Biochemist: The target is a single-stranded DNA-binding protein from the Terrabacteria group.

Target sequence: MNKVILIGRTTKDIELKGDETKVANFTLAVIRNVNKEVTDFIPCVAFNHKAEILEKYVKKGNKVAIQGNIQISKYEKDGKTEYNTQVVVDEVFLQ

Starting nanobody, numbered sequentially along the chain: EVQLVESGGGVVQPGGSLRLSCVASRITDPLAFVAWYRQTPGNQRDWLATISYLGDANYADSVKGRFTVSRDNAKNTVYLQMNSLRPEDTALYYCRDPEHGYWGQGTLVTVSS

Structure prediction before any mutation:
């Protein structure tokens, strides 16, 4: 099972990209409850209807709740293996 | 690349007030988060407060109730209002972009009778 639940604030207005498949890449700022000094900046991606909802209704700094899954992508750049970790949005809960 | 510059530091008596400013330049879109820290000689920088883009703030217990952070996005400026100042508040005060890890140069606050 690969499930994650996040409640955080967006760091930018959400830009909708793509043609047939709509894509929204965004970052959620999630403050650690036990250590409020630390904020985690979690990269997220949403597709199609979820991306459209986020672009339309979520402004920079708005609080949003998501349910998603963690995905790791591997790719080569300049002879190095690079890893990208992001949360893929399954559901959006507007606040 | 953002550039952060603090100002408003100075000498004040115990019980007094000061307002610090943090101006962000070299960017067109205001920072999503700004944090305030302070540092006393021989110690690490201590976190004081963080403010979000929309003005929601969190505070360290040591300053809660005495310090208030606010922002003016039109001026790319964040403020730290410091009230009921005590000698132990004497420090170099920094603002920070916690998302990207940038620091300002610091502004000195001295609380002395």
């Amino acid at each position: 099972m690969n499930k994650v639940i996040l409640i955080g604030r967006t760091t930018k207005d959400i830009e909708l990209k793509g043609d047939e498949t709509k894509v929204a890449n965004f970052t959620l700022a999630v403050i650690r409850n036990v250590n409020k000094e630390v904020t985690d900046f979690i990269p997220c991606v949403a597709f199609n209807h979820k991306a459209e909802i986020l672009e339309k209704y979520v402004k920079k700094g708005n609080k949003v709740a998501i349910q998603g899954n963690i995905q790791i992508s591997k790719y080569e750049k300049d002879g190095k293996t690079e890893y990208n970790t992001q949360v893929v949005v399954d559901e959006v809960f507007l606040q | 690349e953002v550039q952060l510059v603090e100002s408003g530091g100075g000498v004040v008596q115990p019980g007094g007030s000061l307002r610090l400013s943090c101006v962000a330049s070299r960017i067109t879109d205001p920072l999503a988060f700004v944090a305030w820290y302070r540092q006393t000689p021989g110690n690490q920088r201590d976190w004081l407060a963080t403010i979000s883009y929309l003005g929601d703030a969190n505070y360290a217990d040591s300053v809660k109730g005495r310090f208030t952070v606010s922002r003016d996005n039109a001026k790319n400026t964040v403020y730290l209002q410091m009230n009921s100042l005590r000698p132990e508040d004497t420090a170099l005060y920094y603002c920070r972009d916690p998302e990207h890890g940038y620091w300002g140069q610091g502004t000195l606050v001295t609380v002395s009778s």

Structural biologist: All structures and binding changes here are computed, not measured in the lab.

Biochemist: Quick check on nanobody replacements L31P and P98Q: predicted gain, loss, or wash?

Structural biologist: Gain, so this becomes the template. In CDR1, L31 only grazes target K60, and P31 has no lasting contact. In CDR3, glutamine rests against target F41, as proline does. The contacts don't explain the improvement.

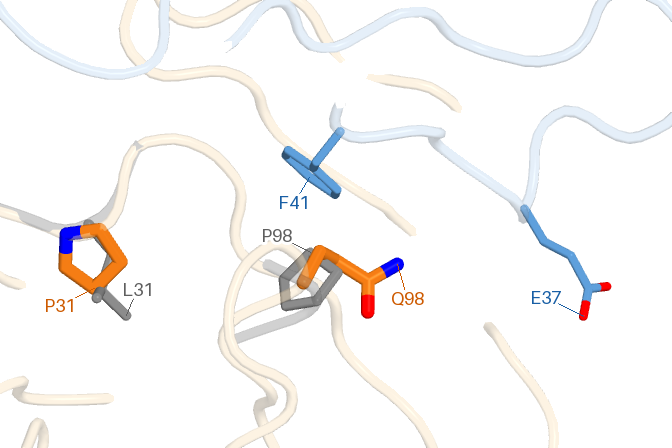
P98Q and L31P with target E37 and F41; old side chains are gray, new ones orange and target residues blue. Only one of the repeated predictions is pictured each time, with dashes for its possible hydrogen bonds; the description keeps to bonds found in a majority of the models.

Biochemist: Good or bad for predicted binding: D29R with S52K?

Structural biologist: Very bad, and the template stays. D29 in CDR1 just brushes target K60, and S52 in CDR2 brushes target R9. The candidate has no reliable placement, but adding positive charges beside lysine and arginine could cause repulsion.

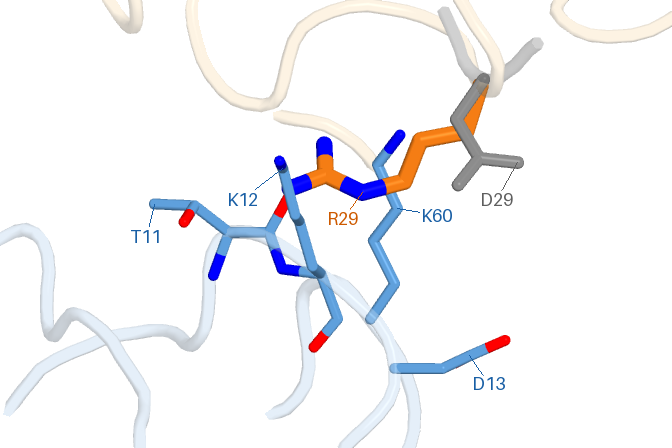
D29R laid onto the earlier pose, with target T11, K12, D13 and K60.

Biochemist: Is modelled complex formation favoured or disfavoured by Y53W with D56E?

Structural biologist: Favoured, and both carry forward. These CDR2 positions keep their partners: 53 lies against target K60 and G61, and 56 forms a salt bridge with target R9. Nanobody F33 also picks up target T11. A broader ring or a longer acid may fit better.

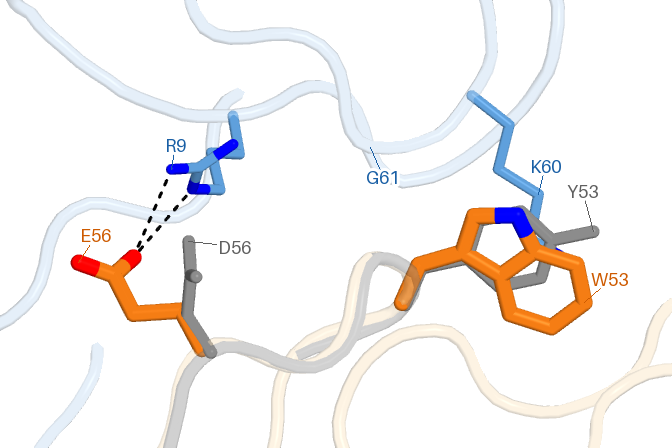
Y53W and D56E with target R9, K60 and G61.

Biochemist: F33L with S52L: computed gain, loss, or wash?

Structural biologist: Gain, giving a new template. In CDR1, F33 contacts target R9, T11, A29 and F41; leucine keeps A29 and F41 and trades the others for T39. L52 replaces serine's faint touch on target R9 with packing against target I31. That hydrophobic pairing plausibly helps, though neither replacement is isolated.

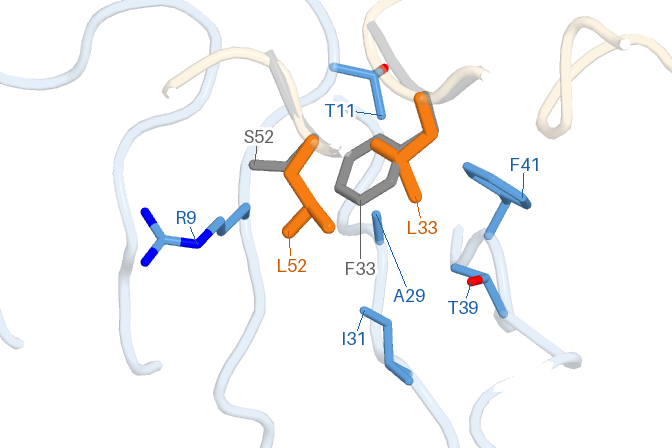
F33L and S52L with target R9, T11, A29, I31, T39 and F41.

Biochemist: Are L54G and E99R expected to be good or bad for binding?

Structural biologist: Very bad, so we keep the template. L54 in CDR2 covers target G61, while E99 in CDR3 hydrogen-bonds to target T11 and leans on T11 and F41. No dependable pose emerges. Glycine removes a packing side chain and arginine reverses a charge; either could be responsible.

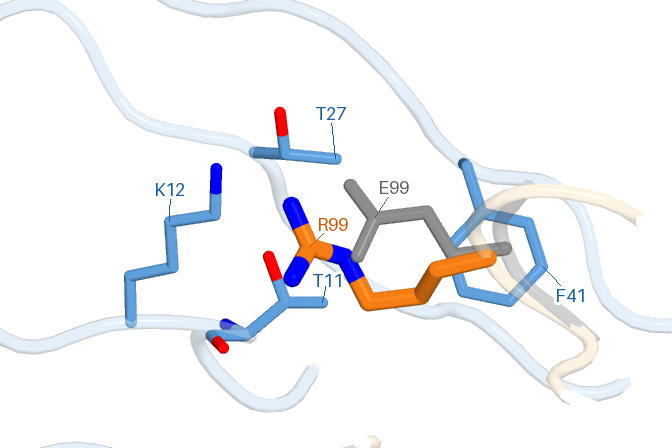
E99R laid onto the earlier pose, with target T11, K12, T27 and F41.

Biochemist: Do W53Y and Q98F favour or disfavour the predicted complex?

Structural biologist: They strongly disfavour it, and both are dropped. In the template, W53 meets target K60 and G61, and Q98 meets target F41. Phenylalanine might seem a natural partner for F41, but the candidate's placement is uncertain. Perhaps the ring crowds that spot, although the smaller aromatic at 53 may contribute.

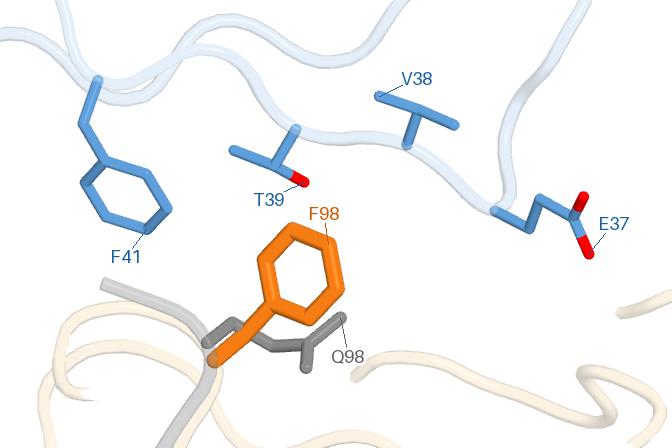
Q98F with target E37, V38, T39 and F41.

Biochemist: Gain, loss, or wash in the prediction for L33V with L54F?

Structural biologist: Loss, so the template stands. V33 still touches target F41 but loses leucine's contacts with A29 and T39. F54 sits against target G61, as L54 does. Valine's shorter reach is a plausible cause, though phenylalanine may share the cost.

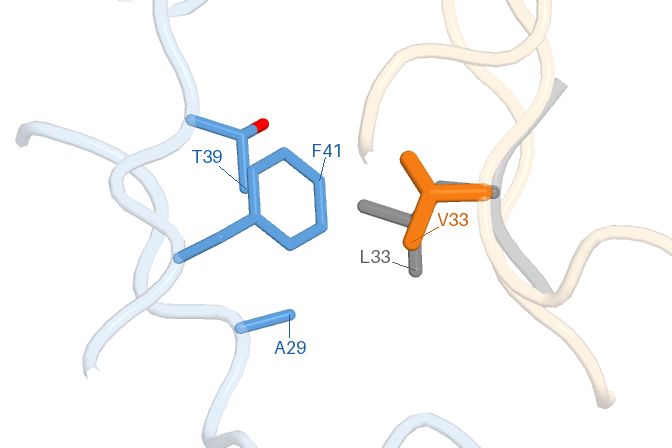
L33V with target A29, T39 and F41.

Biochemist: P30V and E99S: good or bad for modelled binding?

Structural biologist: Very bad; neither is kept. The backbone of P30, in CDR1, hydrogen-bonds to target K60, and E99 engages target T11 and F41. The candidate finds no convincing pose. Proline may hold the loop in shape for that bond, and serine may be too short to stand in for glutamate.

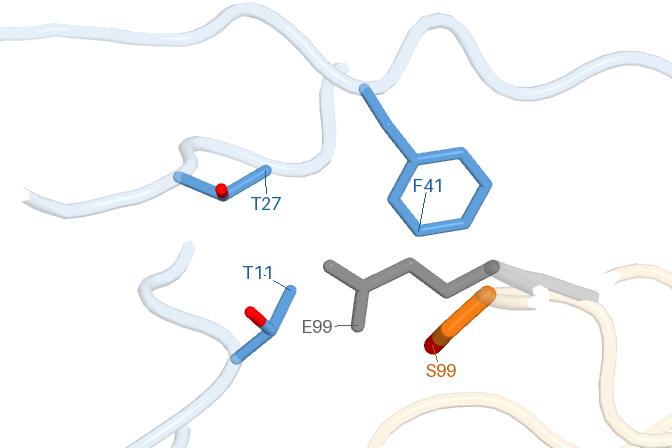
E99S laid onto the earlier pose, with target T11, T27 and F41.

Biochemist: Is complex formation predicted to be favoured or disfavoured by D29Y with A32S?

Structural biologist: Strongly disfavoured, leaving the template unchanged. In this template D29 forms a salt bridge with target K60; tyrosine gives that up and lies against target K12. Nearby in CDR1, S32 keeps alanine's contact with target T11. The lost charge pair is the likelier explanation, though serine isn't cleared.

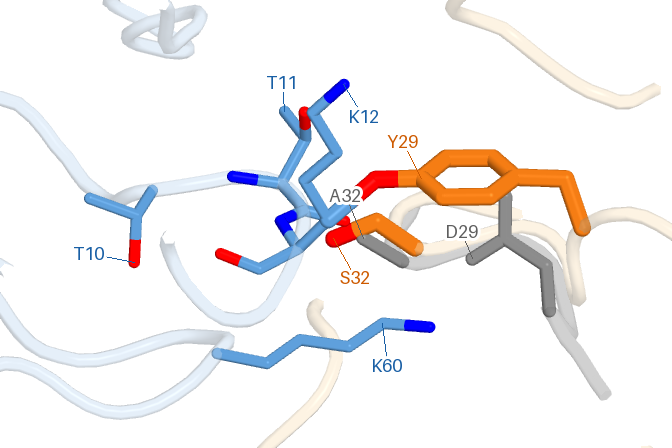
D29Y and A32S with target T10, T11, K12 and K60.

Biochemist: Quick check on D29P with L33R: expected gain, loss, or wash?

Structural biologist: A large loss, so we discard both. The candidate can't be placed reliably. Proline cannot make D29's salt bridge to target K60, and arginine brings a long, charged side chain where L33 nestles against target A29, T39 and F41. Either could upset the fit.

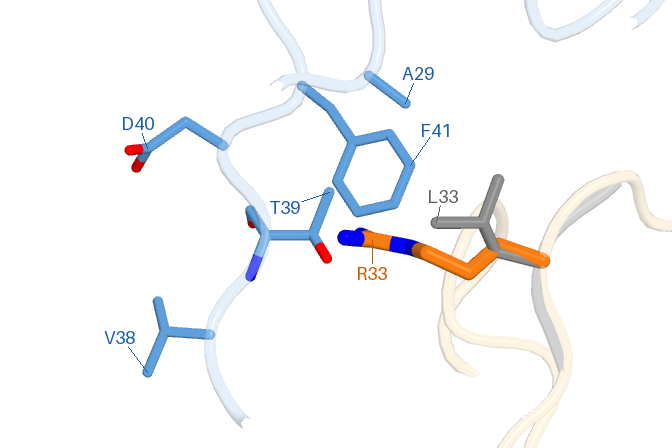
L33R laid onto the earlier pose, with target A29, V38, T39, D40 and F41.

Biochemist: Good or bad for computed binding: W53Y with E56D?

Structural biologist: Bad, and the template holds. Y53 still meets target K60 and G61, and D56 still pairs with target R9, so the contacts don't explain the drop. Restoring these starting residues does agree with the earlier preference for tryptophan and glutamate together, without separating their contributions.

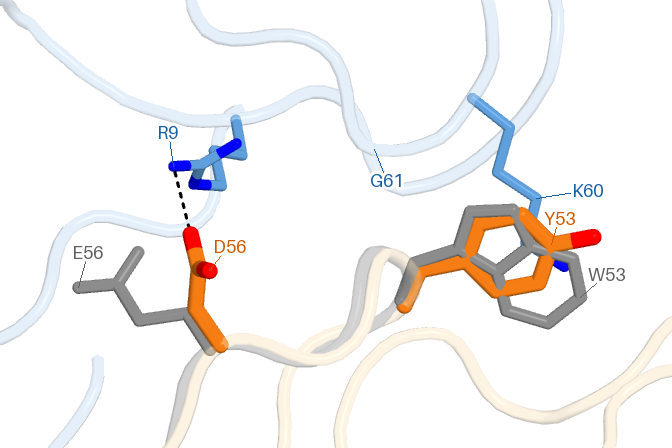
W53Y and E56D with target R9, K60 and G61.

Biochemist: Is the modelled complex favoured or disfavoured by W53Y with L54G?

Structural biologist: Strongly disfavoured, so neither carries forward. W53 and L54 together cover target K60 and G61, and the candidate has no trustworthy pose. Since Y53 keeps its contacts in the previous candidate, I suspect glycine, which removes packing and may loosen CDR2.

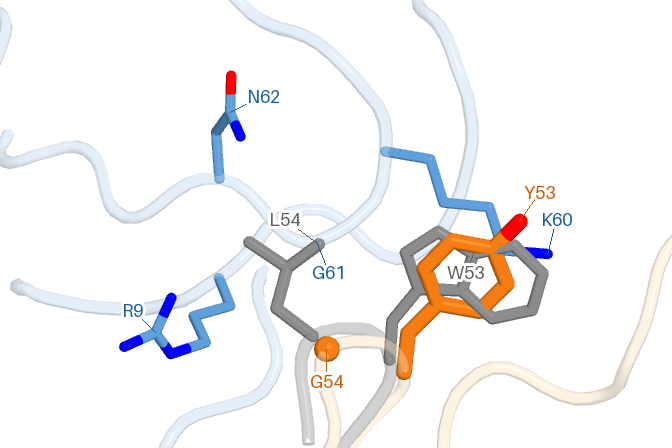
W53Y and L54G with target R9, K60, G61 and N62.

Biochemist: L52D with N58F: predicted gain, loss, or wash?

Structural biologist: A large loss; the template remains. In its CDR2, L52 rests on target I31 and N58 on target K36. The candidate's position is unresolved. Aspartate would put a charge against a hydrophobic side chain, and phenylalanine may be too bulky beside K36.

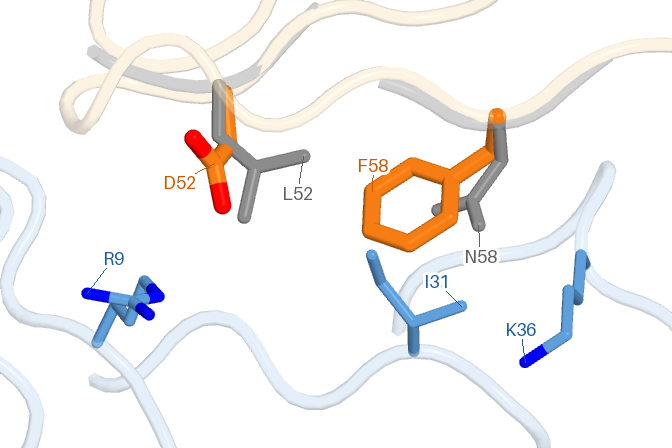
N58F and L52D laid onto the earlier pose, with target R9, I31 and K36.

Biochemist: Are P30I and L54I good or bad for predicted binding?

Structural biologist: Very bad, and both are set aside. No reliable pose shows what becomes of P30's backbone bond to target K60 or L54's contact with target G61. Isoleucine lacks proline's ring and branches closer to the backbone than leucine, so loop shape could suffer at either site.

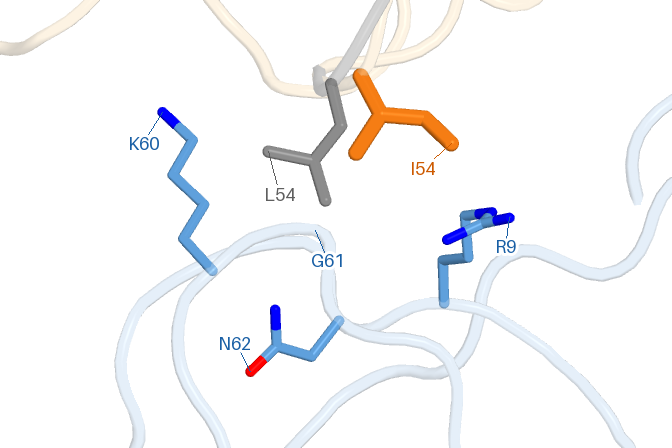
L54I with target R9, K60, G61 and N62.

Biochemist: Do L52S and W53Y favour or disfavour complex formation in the model?

Structural biologist: They disfavour it, so we stay with the template. S52 loses leucine's contact with target I31 and only skims R9, while Y53 retains target K60 and G61. Nanobody L33 also loses target A29. This suggests leucine at 52 helps seat its neighbours, although tyrosine may account for some of the decline.

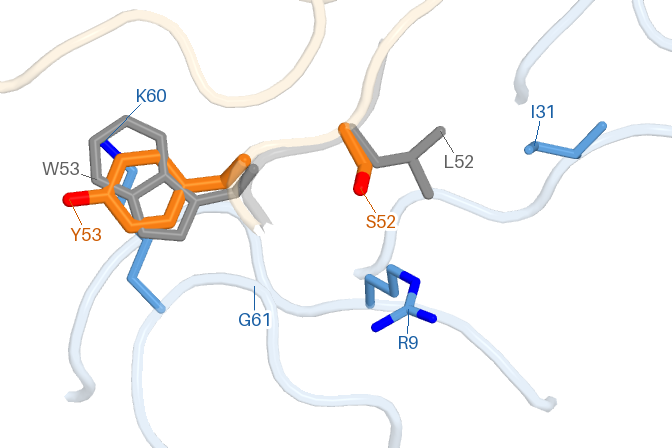
W53Y and L52S with target R9, I31, K60 and G61.

Biochemist: Computed gain, loss, or wash for L52D with N58K?

Structural biologist: A large loss, again without a dependable pose, and neither is adopted. Aspartate replaces the hydrophobic partner of target I31, and lysine puts a like charge where N58 touches target K36. Both candidates carrying L52D fare very poorly, which casts suspicion on it, but both also alter 58.

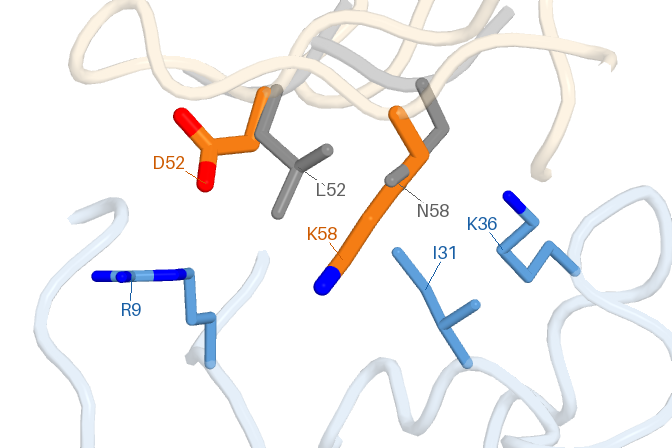
L52D and N58K with target R9, I31 and K36.

Biochemist: Which design comes out best overall?

Structural biologist: The fourth candidate, carrying L31P, F33L, S52L, Y53W, D56E and P98Q. It is predicted to bind far better than the start, with a confidently modelled interface.

Final sequence: EVQLVESGGGVVQPGGSLRLSCVASRITDPPALVAWYRQTPGNQRDWLATILWLGEANYADSVKGRFTVSRDNAKNTVYLQMNSLRPEDTALYYCRDQEHGYWGQGTLVTVSS

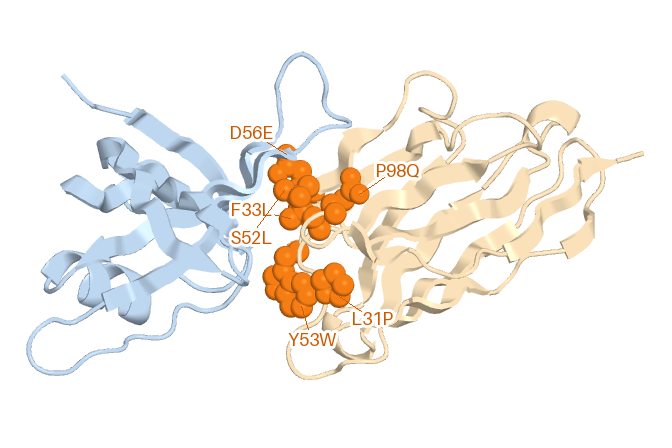
The final complex, with the target pale blue, the nanobody pale orange and side chains that differ from the start as orange spheres.

Biochemist: What does this target want from a binder?

Structural biologist: The predictions favour hydrophobic packing supported by acidic side chains, though paired replacements leave individual preferences inferred. For packing, they favour nanobody L33 against target A29, T39 and F41, L52 against I31, and W53 with L54 over the K60–G61 patch. The favoured acids are nanobody D29 for target K60, E56 for R9, and E99 for T11 and F41.

They also support keeping nanobody P30 for its backbone bond to target K60, a small A32 against T11, Q98 against F41, and N58 and framework W47 beside K36, with W47 also reaching E37. They argue against new positive charges near the target's basic residues, charges at nanobody positions 33 or 52, shorter side chains at 33, 52 or 54, a bulky ring at 98, and giving up P30, D29 or E99.